# Substitutions in an antibody Fv modelled against an MbcA/ParS/Xre family antitoxin

The target was an MbcA/ParS/Xre antitoxin family protein from an unclassified Marinifilum.

Target sequence, possibly a single domain: MKQDENKTIDDPTPEDLLVKGVELFGSKVKFDHWMNCPNSFLGEIKPYYLMFESGGIKKIYDELIRLEYGVFR

Starting Fv, numbered sequentially along each of its heavy and light chains: VH: EVQLVESGGGLVQPKGSLKLSCAASGFTFSDYDMNWVRQAPGKGLEWVARIHKKSYGGVTYYADSVKDRFTISRDDSQSMLYLQMNNLKTEDTAMYYCVRSSFQYWGQGTSVTVSS VL: DIQMTQSPASLSASVGETVTITCRASGNTYLQVAWFQQKQGKSPQLLVYNINNLEDGVPSRFSGSGSGTQYSLKINSLQPEDFGSYYCQHASEISATFGGGTKLEIK

The two are predicted to dock like this:
């Protein structure tokens, strides 16, 4: 796997988040479940709450990119 | 437990000024964006202003109805949120709520009445 | 800004009935739609976030749904404690917009 092929969006939109999440987890239902569970890498809160916070969408997106990299390694 | 306690409301004449305060406790205040939301007597909820956390630039945003008259600010060292209200109008009469970024936590509100 | 058009403005219903309150958004909400309950004399409380996720502690008789620009809050088997006002909301990291509200009165 080439690390150069992983895309990182500097200013992700909510749509970018949804596309990446569904891609990684295989369905919206599975992505929603992950988004609704407290997450230790995001401060022990449900990722959905970060969508209302400045910088929050990028934090979620970057975490999805990190998970994607680990899954394909 | 998260607590938000507003103060500084009262009776003021049109074109007057008033400064609202919100004391925050039970969470790391500097980690959160903050909002003011108001509700006129017998009416619905209206978002007023938002301030980002300082680590994200402290940028402020306002509803069109209050732009250029109201100023939201924060003091992270004292865990305080403020709303400076200038050139007040009768339509600014409302209960004013301090609200944390995810809208899970609301204060009890402080009442502002703008009347001649 | 996204405008939220909420209906009905008021609603009367009996205990045990099912009621539905609706909101229409003026544009794409990107899943950022919430519902709030406000009991008389109290601050609003979050019921539903991101269209269909119940806030912890909210009874399962409440449910949110919607897609595109149309959203609904449904209350099954209405209880006496459910009377009050309900508001839909779109919110982002920049701003928020509330619907006009629905006053729910129990017969």
């Amino acid at each position: 796997m080439k690390q150069d092929e992983n895309k990182t969006i500097d200013d992700p939109t909510p749509e970018d988040l949804l596309v990446k999440g569904v891609e990684l987890f295989g369905s919206k239902v599975k992505f929603d479940h992950w988004m609704n569970c407290p997450n230790s890498f995001l401060g022990e809160i449900k990722p959905y709450y970060l969508m209302f916070e400045s910088g929050g969408i990028k934090k979620i997106y970057d975490e999805l990119i990190r998970l994607e990299y680990g899954v394909f390694r | 437990e998260v607590q938000l306690v507003e103060s500084g409301g009262g009776l003021v004449q049109p074109k007057g000024s008033l400064k609202l305060s919100c004391a925050a406790s039970g969470f790391t205040f500097s980690d959160y964006d903050m909002n003011w939301v108001r509700q006129a007597p017998g009416k619905g909820l209206e978002w007023v202003a938002r301030i980002h956390k300082k680590s994200y630039g402290g940028v402020t945003y306002y509803a069109d109805s209050v732009k250029d008259r109201f100023t939201i600010s924060r003091d992270d060292s004292q865990s305080m949120l403020y709303l400076q209200m200038n050139n007040l109008k009768t339509e600014d009469t409302a209960m004013y709520y301090c609200v944390r970024s995810s809208f899970q936590y609301w204060g009890q509100g402080t009442s502002v009445t703008v009347s001649s | 800004d996204i405008q939220m058009t909420q209906s009905p403005a008021s609603l009367s219903a009996s205990v045990g009935e099912t009621v539905t309150i609706t909101c229409r958004a003026s544009g794409n909400t990107y899943l950022q739609v919430a519902w709030f309950q406000q009991k008389q004399g109290k601050s609003p409380q979050l019921l539903v976030y991101n269209i269909n996720n119940l806030e912890d502690g909210v009874p399962s008789r409440f449910s949110g749904s919607g897609s595109g620009t149309q959203y609904s809050l449904k209350i099954n088997s209405l209880q006496p404690e459910d009377f009050g006002s309900y508001y839909c909301q779109h919110a982002s990291e920049i701003s928020a917009t509330f619907g006009g509200g629905t006053k729910l009165e129990i017969k």

All structures were predicted, and every effect on binding was computed from them rather than measured.

Round 1. The first variant was heavy F103I + light Y30F + light Y49N. Heavy F103 had no stable target contact, light Y30 lay against target P14 and E15, and light Y49 hydrogen-bonded to target N36 and K46 while touching Y48 and Y49. The predicted grip was looser than that of the starting design, which remained the current lead. No reliable binding arrangement emerged to show why.

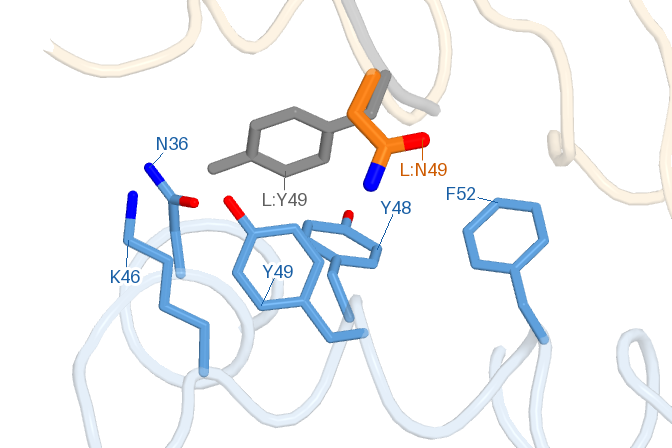
Light Y49N overlaid on the earlier pose near target N36, K46, Y48 and Y49, with the old side chain gray, the new one orange and target residues blue. Each close-up shows one of several predicted models, with close polar atoms joined by dashes; the text goes by what most predictions agree on, which may be fewer bonds.

Round 2. Heavy R50Y + heavy S102G + light Y30R replaced a hydrogen-bond partner of the target F52 backbone, a contact with target Y49, and the ring against target P14 and E15, respectively. The current lead was predicted to remain the better binder. The variant's placement was too uncertain to blame any one substitution.

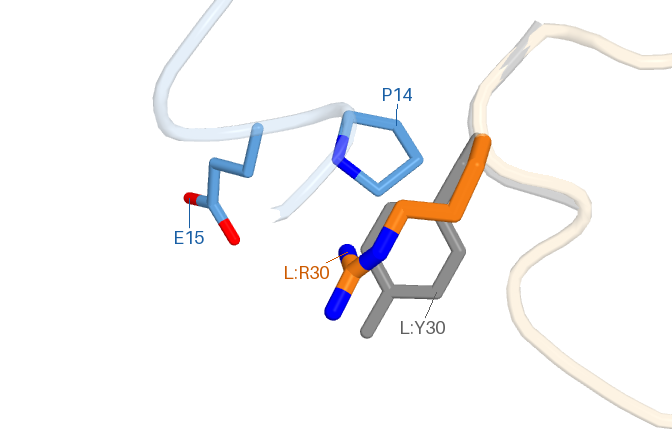
Light Y30R overlaid on the earlier pose beside target P14 and E15.

Round 3. Next came heavy S101R + light S92G + light E93Q. Heavy S101 hydrogen-bonded to target E53, light S92 grazed target F52, and light E93 touched target S54 and bonded to the G55 backbone. The combination was classed as lowering predicted affinity and was dropped. Its new contacts could not be established.

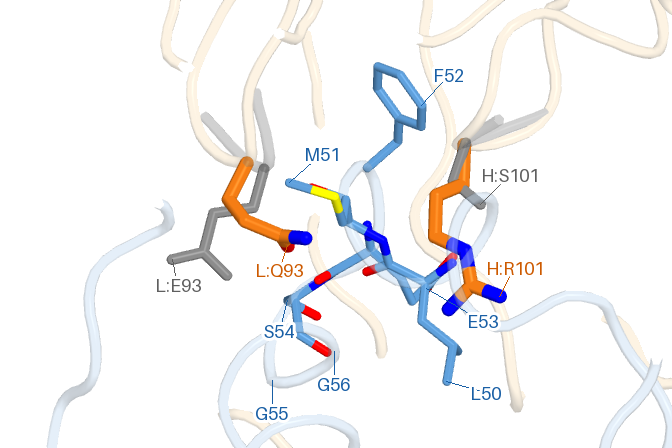
Light E93Q and heavy S101R overlaid on the earlier pose near target F52, E53, S54 and G55.

Round 4. Heavy H52Q + K53M + S101F altered H52, which rested on target S54; K53, which formed a salt bridge with target E53 and hydrogen bonds to S54; and S101, also bonded to target E53. The variant was expected to bind less avidly and was set aside. No dependable pose was found, but methionine and phenylalanine could not have supplied those polar side-chain bonds.

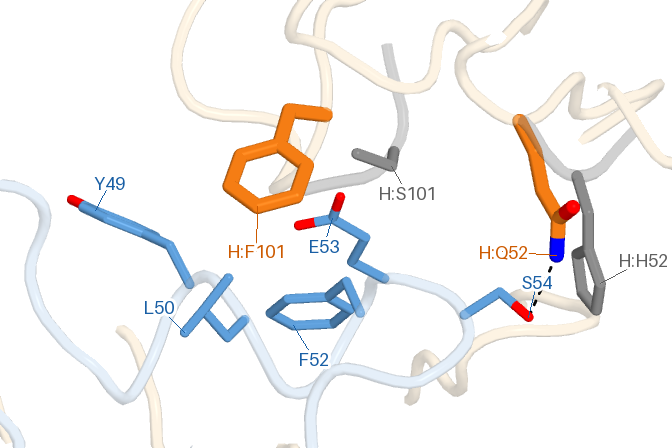
Heavy S101F and H52Q near target F52, E53 and S54.

Round 5. Heavy S101G removed the hydroxyl from a residue hydrogen-bonded to target E53. For predicted binding this was essentially a non-event, and the current lead stood. Glycine only brushed target F52 and E53, but heavy S102 gained a backbone hydrogen bond with E53, which may have compensated.

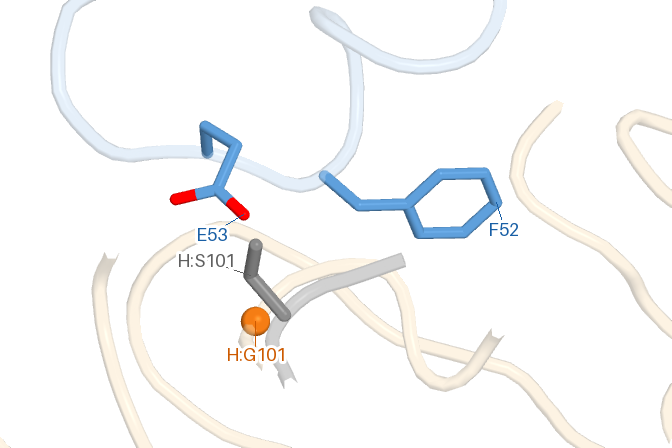
Heavy S101G beside target F52 and E53.

Round 6. In heavy D33Q + light N50T + light N53L, the original aspartate touched and hydrogen-bonded to target E53 and S54, despite sharing the charge of E53. Both asparagines lay against target Y48, and light N50 also met F52. The modelled grip loosened, and the variant was discarded. Without a trustworthy pose, the cause stayed open.

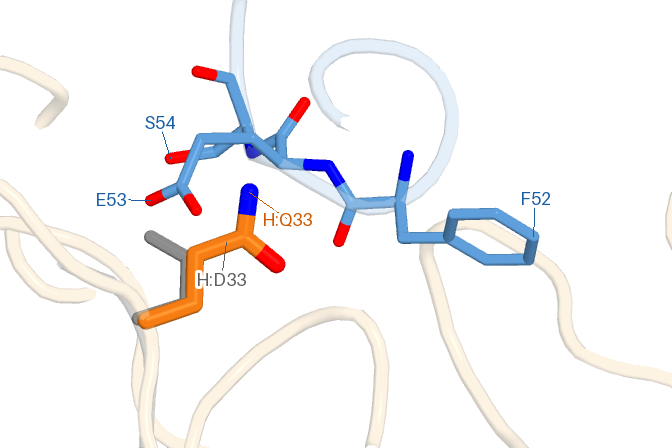
Heavy D33Q overlaid on the earlier pose beside target F52, E53 and S54.

Round 7. Heavy Y56E + light L31F + light V33F changed a tyrosine lying on target S54 and G55 and two residues without lasting target contacts. The variant was predicted to outperform the current lead, and replaced it. Light F31 now reached target L18 and K28, heavy E56 kept the S54 contact, and light F33 stayed off the target. Light Y30 gained a hydrogen bond to target E15, while heavy S102 gained contact with target F52 and light N50 lost it. Added nonpolar packing by light F31 was a plausible contributor, though it was not isolated.

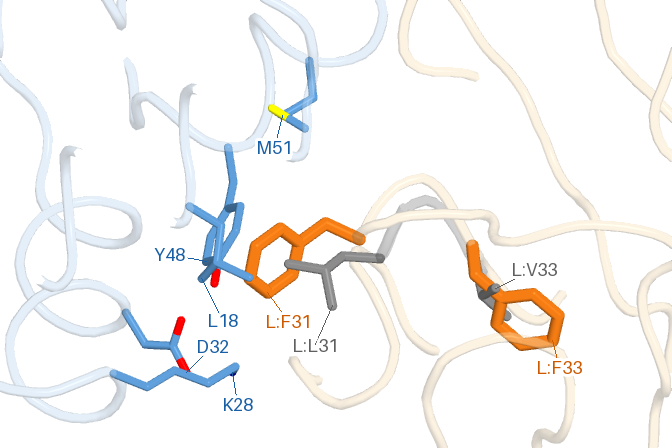
Light L31F and V33F with target L18, K28, Y48 and M51.

Round 8. Heavy D33E + light Y30F + light E93R altered the aspartate bonded to target E53 and S54, the tyrosine bonded to target E15, and the glutamate at target S54 and G55. The set was rated as sharply lowering predicted affinity and was dropped. No credible pose resulted, so disruption of these polar contacts was only a possible explanation.

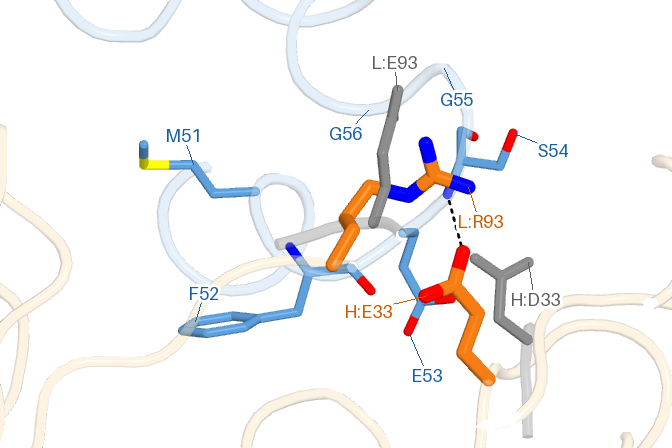
Light E93R and heavy D33E near target E53, S54 and G55.

Round 9. Heavy K53S shortened the lysine that paired with target E53 and hydrogen-bonded to the side chain and backbone of S54. Less avid binding was predicted, so lysine stayed. Serine scarcely reached target S54, and heavy D33 lost its packing against target E53. The position probably needed both length and positive charge.

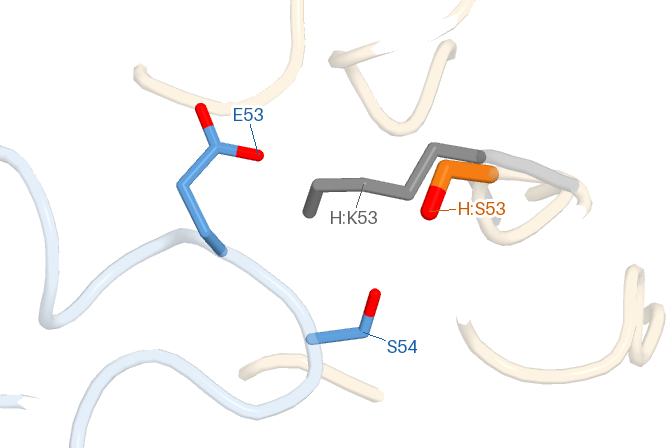
Heavy K53S beside target E53 and S54.

Round 10. Light Y49N was tried alone, at a framework tyrosine that now hydrogen-bonded to target N36 and lay against Y48. It was a gain for predicted binding and became the current lead. Asparagine only skimmed target Y48 and Y49, but heavy S102 picked up target Y49, light F31 traded target K28 for L17, and light N53 met target N36. Light E93 lost its bond to the target G55 backbone. The smaller residue may have let its neighbours settle better. Its presence in round 1's weaker combination had not revealed its individual effect.

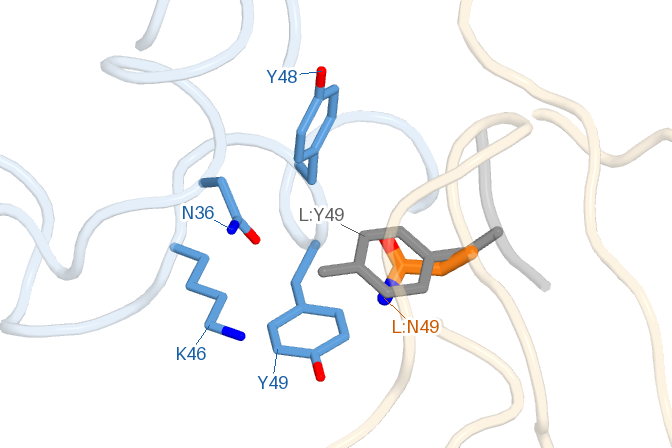
Light Y49N among target N36, K46, Y48 and Y49.

Round 11. Light Y30T + N52H + E93S changed the tyrosine at target P14 and E15, an asparagine off the interface, and the glutamate against target E53 and S54. The predicted grip tightened, making this the current lead. Light T30 preserved the packing and the hydrogen bond to target E15, light H52 made no steady contact, and light S93 touched target E53. Light Q32 gained target F52, while light F31 lost target L17, light E55 its packing on target Y49, and light D56 its salt bridge with target K46. Removing a negative charge beside target E53 may have helped, but credit could not be divided.

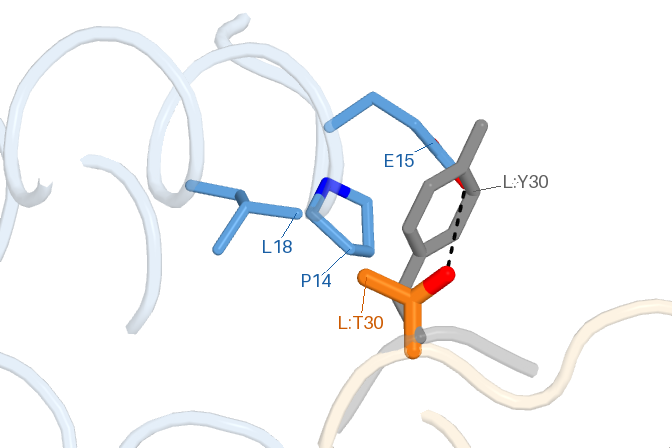
Light Y30T beside target P14, E15 and L18.

Round 12. Light S93D put an acid in place of the serine touching target E53. The current lead was computed to be the better binder and was kept. Aspartate touched both target E53 and S54, while light T30 lost packing against target E15. Repulsion from target E53 was a likely cost, consistent with round 11.

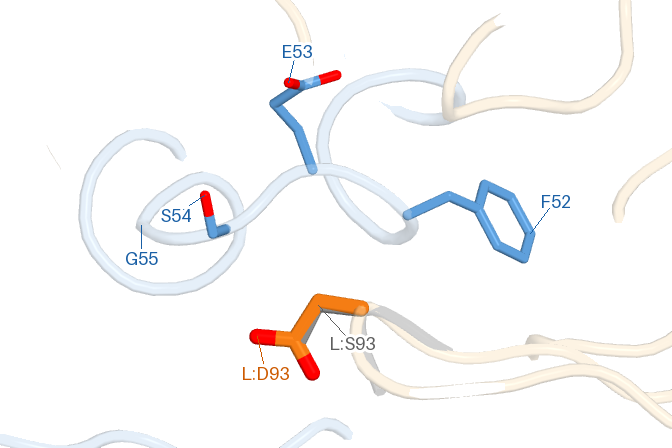
Light S93D near target E53, S54 and G55.

Round 13. Heavy D33S removed the carboxylate that sat near target E53 and hydrogen-bonded to S54. It was classed as reducing predicted affinity and was not retained. Serine bonded to target E53 but no longer to S54. Heavy K53 lost its salt bridge and its bonds to target S54, and lay near the like-charged target K59. The aspartate apparently helped position that lysine, outweighing its own unfavorable charge.

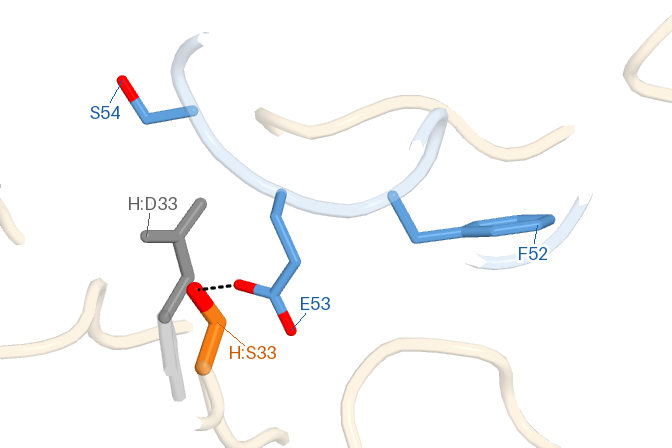
Heavy D33S beside target F52, E53 and S54.

Round 14. Heavy H52Y + heavy K53S + light N49Y replaced the histidine on target S54, the lysine bonded to target E53 and S54, and the asparagine against target Y48. Far less avid binding was expected, and the current lead held. No convincing pose emerged. Rounds 9 and 10 had already disfavored heavy S53 and light Y49, but the share due to heavy H52Y was unknown.

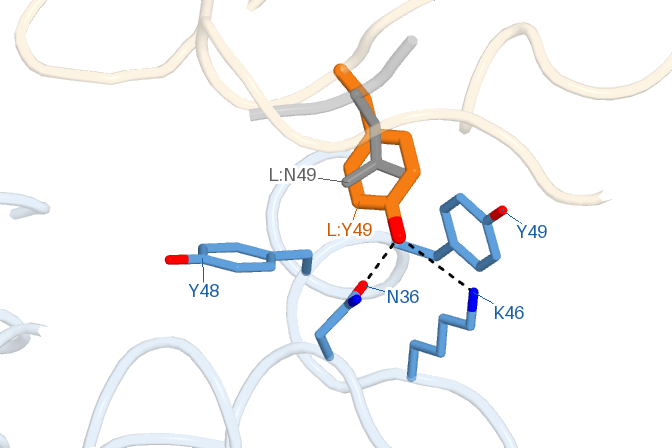
Light N49Y among target N36, K46, Y48 and Y49.

Round 15. Heavy R50Y, now alone, exchanged the arginine hydrogen-bonded to the target F52 backbone. This was a large loss for predicted binding, and arginine stayed. Tyrosine kept that bond and light D56 regained its salt bridge with target K46, while light T30 and Q32 lost packing on target E15 and F52, respectively. These shifts hardly explained so large a drop; losing positive charge near an acidic loop may have mattered.

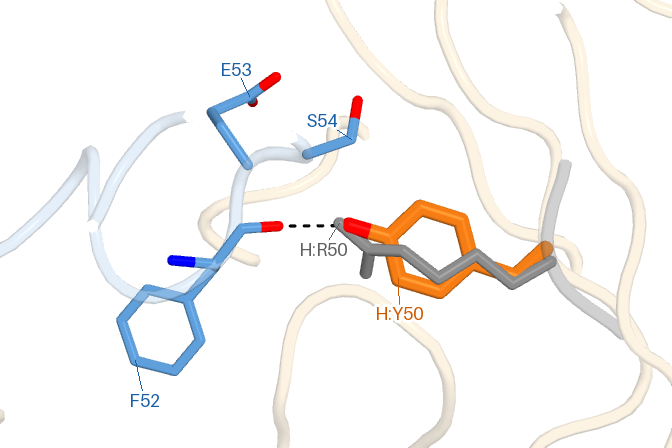
Heavy R50Y beside target F52, E53 and S54.

Round 16. Heavy D33Y placed a ring where aspartate bonded to target E53 and S54. The modelled grip was much looser, and the variant was dropped. Tyrosine touched target E53 and bonded to the S54 backbone, but heavy H52 and K53 lost their packing and hydrogen bonds, respectively, with target S54. Heavy K53 and E56 approached like charges at target K59 and E53. As with serine, removing aspartate seemed to unsettle the network, and bulk probably worsened matters.

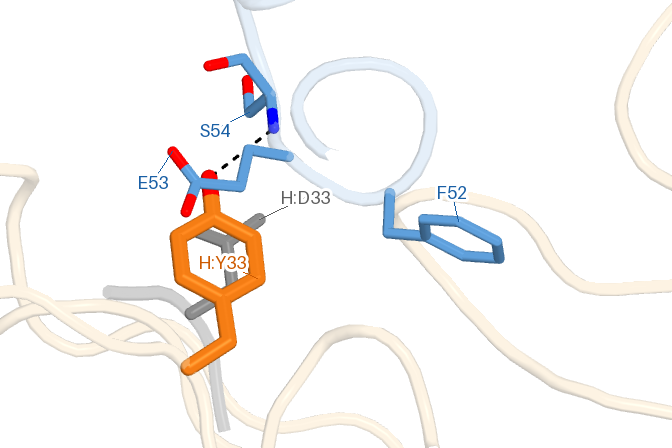
Heavy D33Y beside target F52, E53 and S54.

The best design was that of round 11, carrying heavy Y56E and light Y30T + L31F + V33F + Y49N + N52H + E93S. Its interface was confidently modelled, and its predicted binding was far better than at the start.

Final sequence: VH: EVQLVESGGGLVQPKGSLKLSCAASGFTFSDYDMNWVRQAPGKGLEWVARIHKKSEGGVTYYADSVKDRFTISRDDSQSMLYLQMNNLKTEDTAMYYCVRSSFQYWGQGTSVTVSS VL: DIQMTQSPASLSASVGETVTITCRASGNTTFQFAWFQQKQGKSPQLLVNNIHNLEDGVPSRFSGSGSGTQYSLKINSLQPEDFGSYYCQHASSISATFGGGTKLEIK

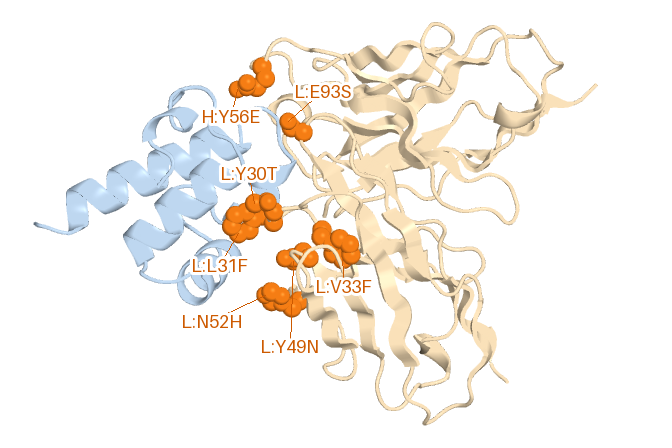
The final complex, with the target pale blue, the binder pale orange and side chains differing from the start as orange spheres.

At the target's E53–S54 loop, the predictions favored a short acid at heavy 33 together with lysine at heavy 53 and arginine at heavy 50. A small neutral residue suited light 93, while heavy 101 tolerated serine or glycine.

Along the target's helices, they favored asparagine over tyrosine at light 49, beside target Y48. The best design also set light F31 against target L18, F31 and M51, and a hydroxyl-bearing light T30 at target E15, although neither substitution was tested alone. Heavy S102 and light Q32 and A91 covered target F52.

The changes to avoid, on these predictions, were replacing heavy D33, shortening heavy K53, putting tyrosine at heavy 50, and placing an acid at light 93 next to target E53.